The target is a bacterial transcriptional regulator.

Target sequence: MITVVIADRLGKGQNVAKGVEAAGGRAVVVPGMGADMRLGDVMQQENADLGISFCGSGGAGALTAATKYGYTERHGMRSIEEGVTAIEDGNTVLGFGFMDQEELGKRLTEAYIKKYGE

Starting binder sequence: SSPAERERARIVDERARRNLEEAKRAFKEFVRENPKHPALVRFVARDLLDDLEALGASPEILRVMREAAEEELREMERQ

Structure prediction before any mutation:
Amino acid sequence: MITVVIADRLGKGQNVAKGVEAAGGRAVVVPGMGADMRLGDVMQQENADLGISFCGSGGAGALTAATKYGYTERHGMRSIEEGVTAIEDGNTVLGFGFMDQEELGKRLTEAYIKKYGE
Amino acid sequence: SSPAERERARIVDERARRNLEEAKRAFKEFVRENPKHPALVRFVARDLLDDLEALGASPEILRVMREAAEEELREMERQ
């Protein structure tokens, strides 16, 4: 079972979390104003496979996690397809605009499992 | 404005001020943890301001946060 950590303000990652769970993953949502700053920390704590960040700047948590812990990141994404491509390209911390959608969580988890867990 | 409207405005402002305090605290901790990454710290400060604005922070609250972030950045760069 893969673990996906989700950083979103106000804890609004619940729809993405539902999608992660529907695809067979474990979701961990990081709430609060510090979520993007703590994403990498929580990923380390949970031994997470994938990190997802949302914010008006296109997912600052991906940048903070990459800087602190060396994750390969892609941010500034605005579509599910960009996120799937990012996973296919080997990125494991992903940053999006305002996209708290169940389908996003599901599609990203499926893409990860397809690439790494066949 | 009605008494009900004024009460809702007070609730929104109280929430925005709690968000401001949380953001200030979280930012100060982040700067302490990342003292050699000023470009990242600046990016995070901008992200916090955008988040506060999206959550309904007044221009005064945004100014307070901006000033607090600039002070932390000045302190960081002195070290």

Every structure and every effect on binding described here is a computed estimate, plausible but not measured.

## Trial 1

What happens when the binder takes the mutations L48V and D51T, both in helix 2?

Predicted affinity falls, and the starting sequence remains the working design. Binder L48 rests against target M33 and M37, while binder D51 forms a salt bridge with target R9. The variant cannot be placed reliably, so its contacts are unknown. Valine's shorter reach or threonine's lack of charge could be responsible.

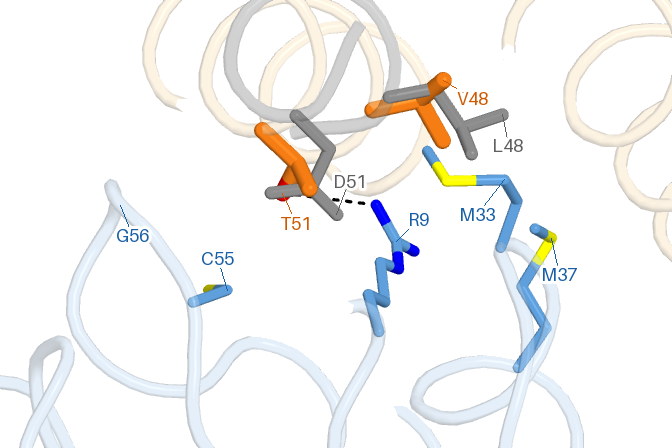
D51T and L48V near target R9, M33, M37, C55 and G56, with old side chains gray, new ones orange and target residues blue. In every panel, a dashed line is a polar contact in that particular model; only those that persist from model to model count as bonds in the text.

## Trial 2

How does the binder respond to E22G and E33V in helix 1?

The pair is predicted to be harmful and is dropped. Binder E22 lies against target G32 and M33, hydrogen-bonding to the latter's backbone. Binder E33 pairs with target K68, though it also sits near the like-charged target D41. No dependable binding geometry emerges. Neither new side chain can supply those polar bonds, and glycine may also loosen the helix.

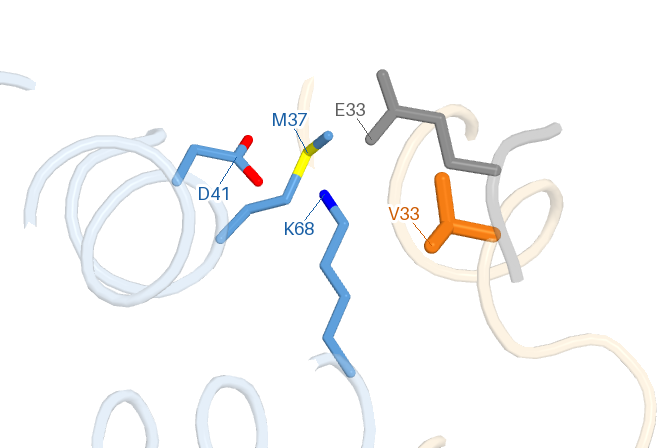
E33V beside target M37, D41 and K68.

## Trial 3

What follows from F27N in helix 1 together with L52F in helix 2?

Predicted affinity falls, so neither is kept. Binder F27 only grazes target M37, and binder L52 leans on target M33. The variant's placement is uncertain. Asparagine may weaken the binder's own hydrophobic packing, or a rigid ring at position 52 may fit poorly against the methionine.

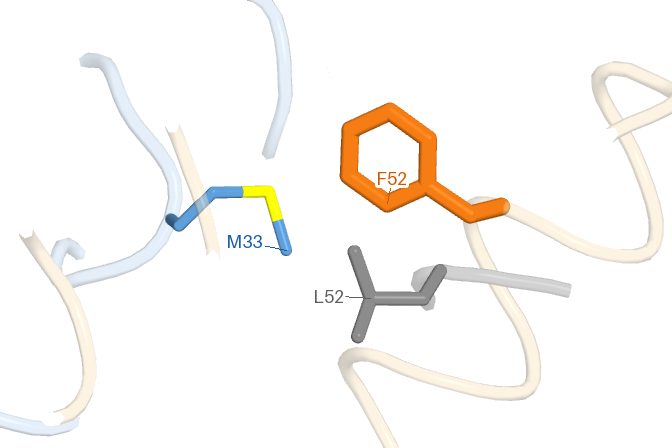
L52F near target M33, with the variant superimposed on the working design's pose.

## Trial 4

What is the combined effect of F30M in helix 1, H37K in the following loop and D47S in helix 2?

They are predicted to be harmless, but with no clear gain the working design stays. Binder M30 keeps the old ring's contact with target M37 but not T64, and binder K37 still meets target T67.

Binder D47 touches target C55 and A60 and hydrogen-bonds to S57, close to the target's negative D36. Serine removes that like-charge pairing, retains target C55 and hydrogen-bonds to target R9 instead. Elsewhere, binder L48 gains target R9, while binder A26 and L40 lose target M37 and T64, respectively. Gains and losses may roughly cancel.

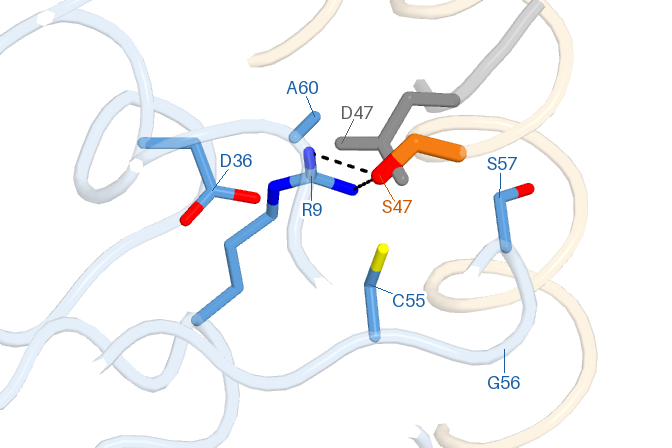
D47S among target R9, D36, C55, G56, S57 and A60.

## Trial 5

How do E22A and A23M in helix 1 fare alongside D51H in helix 2?

The set is predicted to be harmful and is discarded. Originally, binder E22 and A23 both touch target M33, and binder D51 pairs with target R9. The new contacts cannot be trusted, but alanine cannot make E22's side-chain hydrogen bond, methionine may crowd position 23, and histidine offers the arginine no negative charge.

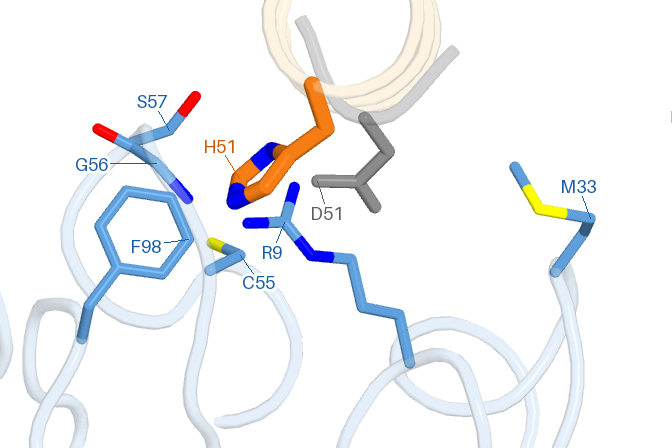
D51H near target R9, M33, C55, G56, S57 and F98, with the variant overlaid on the working design's pose.

## Trial 6

What do A16L and E22R in helix 1 do when joined by L40E in helix 2?

Predicted affinity falls, and the working design stands. Binder A16 has no consistent target contact, whereas binder L40 nestles against target L63, T64 and T67. The variant has no well-defined placement. Burying a charge on that uncharged patch could be costly, as could disturbing binder E22's bond to the target M33 backbone.

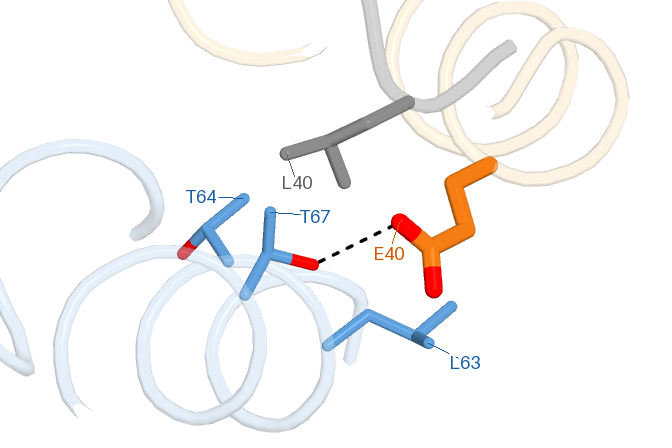
L40E beside target L63, T64 and T67.

## Trial 7

What if the helix 2 neighbors F43 and V44 change through F43L and V44W?

This pair is predicted to be harmful and is set aside. Binder F43 spreads across target S57, A60 and L63, and binder V44 meets target M37. With the new complex unresolved, one can only infer that leucine covers less surface or that tryptophan overfills the space valine occupies.

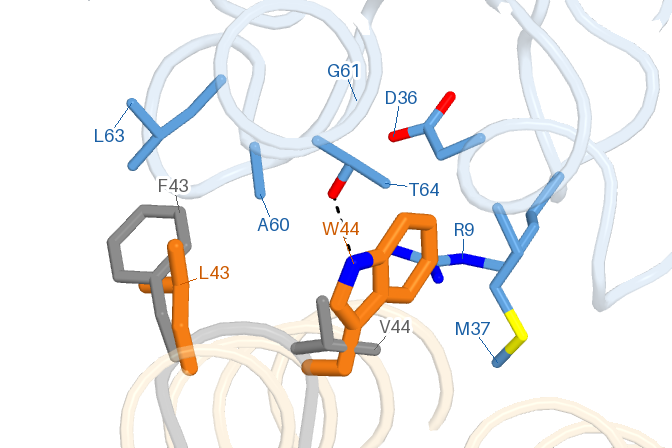
V44W and F43L with target R9, D36, M37, A60, G61, L63 and T64.

## Trial 8

How does the binder take to asparagine in helices 1 and 2, as E22N and L40N?

Predicted affinity falls, and both mutations are dropped. No reliable arrangement is found for the variant. Asparagine may be too short to reach the target M33 backbone as binder E22 does, or too polar to replace binder L40 against target L63 and the nearby threonines.

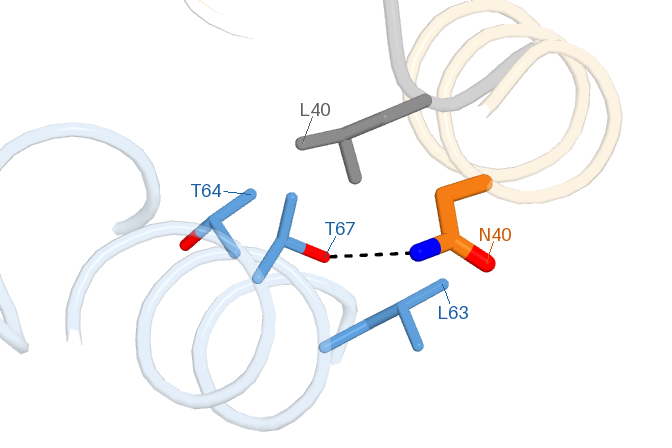
L40N next to target L63, T64 and T67.

## Trial 9

What comes of placing new rings in helix 2 with L40H and F43W?

They are predicted to be harmful together, so the working design is unchanged. Binder L40 and F43, a helical turn apart, both touch target L63. Where their replacements would sit is unclear. Histidine's polarity or tryptophan's bulk may upset this shared hydrophobic contact.

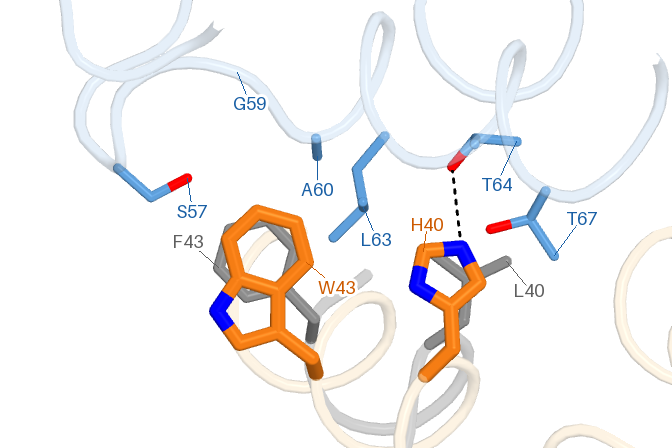
L40H and F43W with target S57, G59, A60, L63, T64 and T67.

## Trial 10

Where do L40M and D51P, both in helix 2, take the design?

Predicted affinity falls, and neither is retained. The variant's contacts are uncertain. Proline cannot reproduce binder D51's salt bridge to target R9 and tends to break helices. Methionine looks like a milder change beside target L63, but this trial cannot clear it.

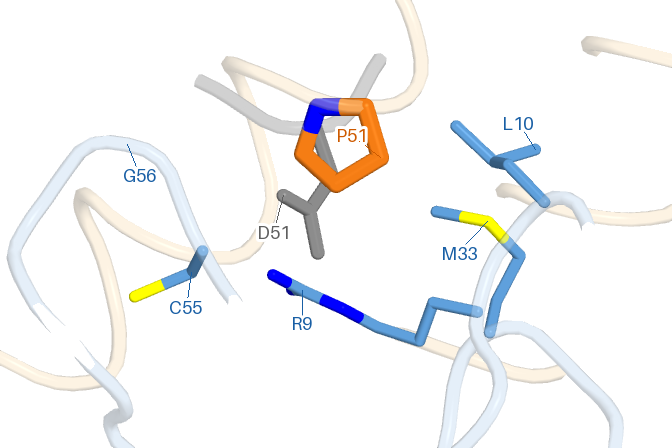
D51P near target R9, L10, M33, C55 and G56.

## Trial 11

What happens when P35R, in the loop after helix 1, accompanies D47S in helix 2?

Predicted affinity rises sharply, and this becomes the working design. Binder position 35 makes no steady target contact before or after. Binder S47 gives up aspartate's contacts, including the closeness to target D36, and hydrogen-bonds to target R9 through both backbone and side chain. Binder L48 also meets that arginine, and binder D51 gains target C55 and a hydrogen bond to the target G56 backbone. Binder E33 loses its salt bridge to target K68 and its proximity to target D41.

A better fit around target R9 may contribute, yet D47S brings no net gain with its partners in trial 4. Replacing proline might reshape the loop, but neither mutation is tested alone.

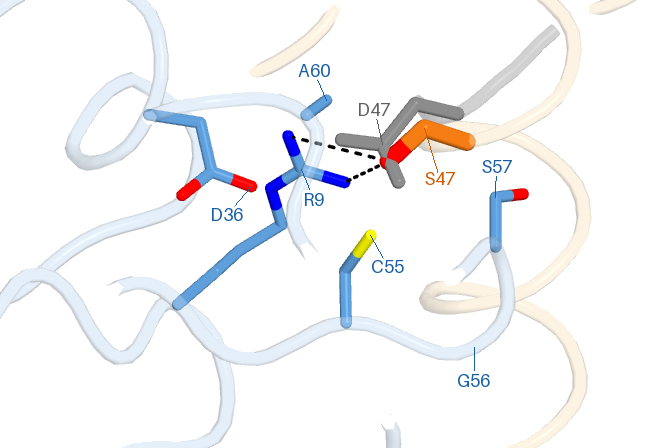
D47S with target R9, D36, C55, G56, S57 and A60.

## Trial 12

How does this working design respond to N19D and F30H in helix 1, plus the reversal S47D?

The combination is predicted to be helpful and is carried forward. Binder D19 touches target M33 as asparagine did. Binder H30 keeps a ring against target M37 and T64 and adds a hydrogen bond to that threonine. Binder D47 retains the backbone bond to target R9, forms a salt bridge with it and regains the bond to target S57.

Binder E33 again pairs with target K68, near target D41, and binder F43 reaches target G59, although helix 1 sheds some packing around target G32, M33 and M37. The new polar bonds may outweigh those losses. Serine at position 47 is evidently not required.

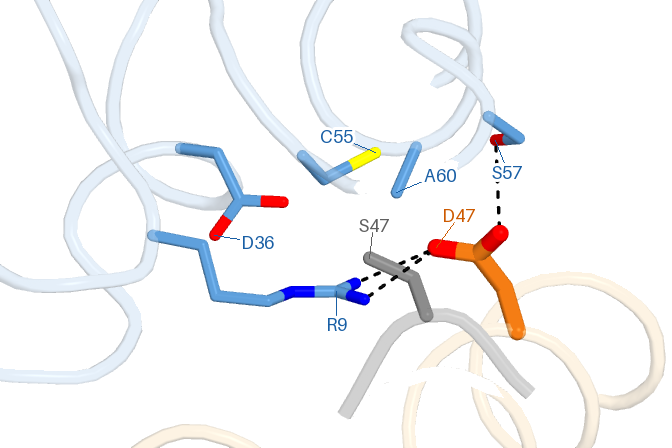
S47D among target R9, D36, C55, S57 and A60.

## Trial 13

What is the effect of E33D in helix 1 with L40E in helix 2?

Predicted affinity falls steeply, and the pair is rejected. The variant has no trustworthy placement. Aspartate keeps binder E33's charge but may not reach target K68, while glutamate brings a charge to the patch around target L63. L40E also appears in trial 6, which makes it a suspect without isolating it.

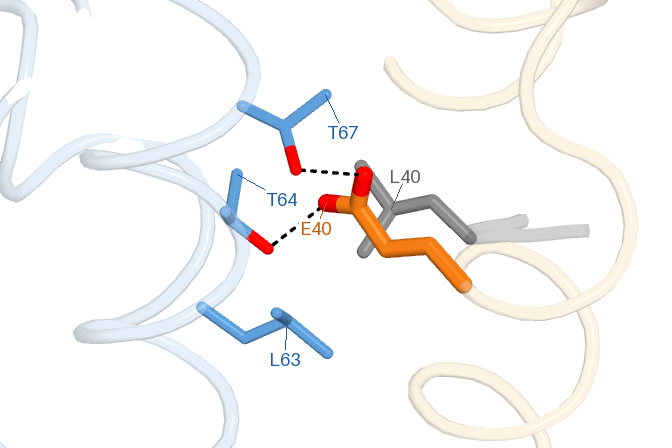
L40E with target L63, T64 and T67.

## Trial 14

What if E22R in helix 1 is combined with R35P in the loop and D47S in helix 2?

The set is predicted to be very harmful and is not adopted. Binder E22's hydrogen bond to target M33 is put at risk, and serine cannot keep binder D47's salt bridge to target R9. The new contacts are unknown. Since serine is tolerated in trials 4 and 11, the charge reversal or the restored proline may matter more.

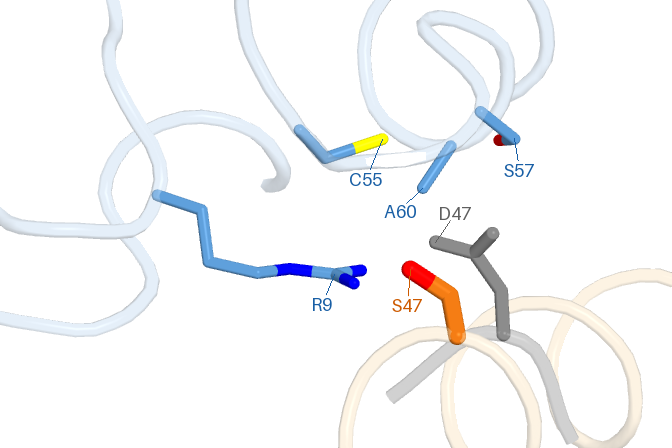
D47S near target R9, C55, S57 and A60, with the variant superimposed on the working design's pose.

## Trial 15

How does E22R fare with D47L, leaving the loop alone?

Predicted affinity falls a long way, so the working design stays. No convincing complex emerges. Leucine's side chain can neither pair with target R9 nor hydrogen-bond to target S57 as binder D47 does. Arginine may also be a poor substitute for binder E22 at the target M33 backbone.

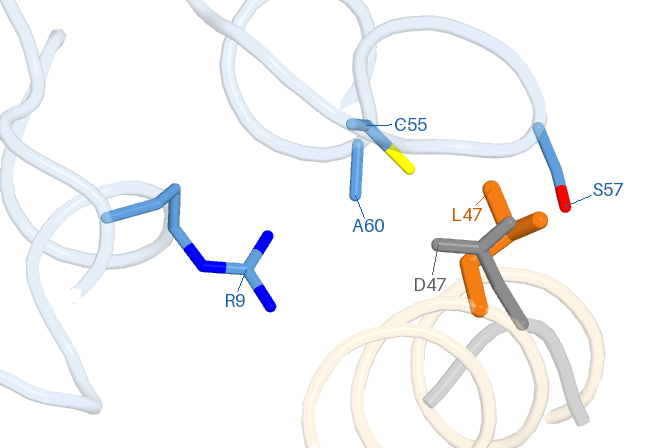
D47L beside target R9, C55, S57 and A60.

## Trial 16

What results from R15Q in helix 1 with V64E and E72D in helix 3?

The mutations are predicted to be helpful together and join the working design. None of these positions consistently touches the target, before or after. Elsewhere, binder L55 gains contact with target F98, and binder H30 loses its hydrogen bond to target T64. The binder becomes more negative and its helices may shift, but the contacts do not clearly explain the gain.

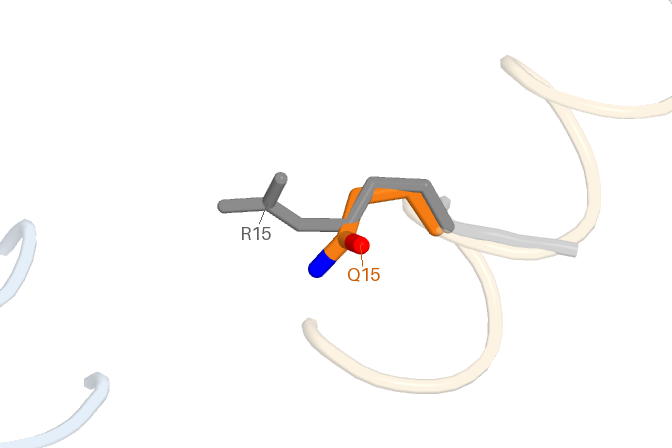
R15Q, with no target residue close enough to be drawn.

## The resulting design

The design from trial 16 is the best overall, with predicted affinity far above that of the start. It carries R15Q, N19D, F30H, P35R, V64E and E72D.

Final binder sequence: SSPAERERARIVDEQARRDLEEAKRAFKEHVRENRKHPALVRFVARDLLDDLEALGASPEILREMREAAEEDLREMERQ

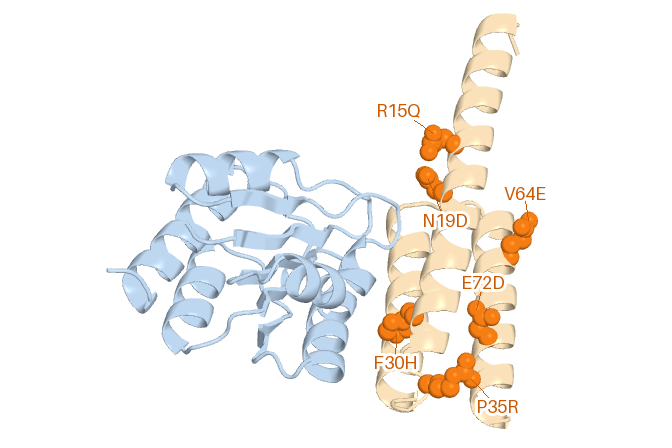
The final complex, with the target pale blue, the binder pale orange and side chains that differ from the start as orange spheres.

## What the target wants

The predictions favor a binder whose helix 2 surrounds target R9 with polar partners. Binder D47 and D51 both form salt bridges to it and hydrogen-bond to target S57 and G56, respectively. Serine is also accepted at position 47, where aspartate lies near target D36.

The same helix supplies hydrophobic side chains: binder L40 and F43 around target L63, binder V44 against target M37 and A60, binder L48 along target R9, and binder L55 against target L10 and F98.

In helix 1, the favored design sets binder D19 and E22 against target M33, a ring at position 30 against target M37 and T64, and binder E33 opposite target K68. In the loop, binder N34 and H37 touch target K68 and T67, respectively. Binder R35 is present in every improved design despite making no steady contact.

The predictions discourage replacing binder E22 or D51, putting polar or charged residues at position 40, and introducing tryptophan at 43 or 44 or leucine at 47. Each of these cautions is an inference from mutations made in combination.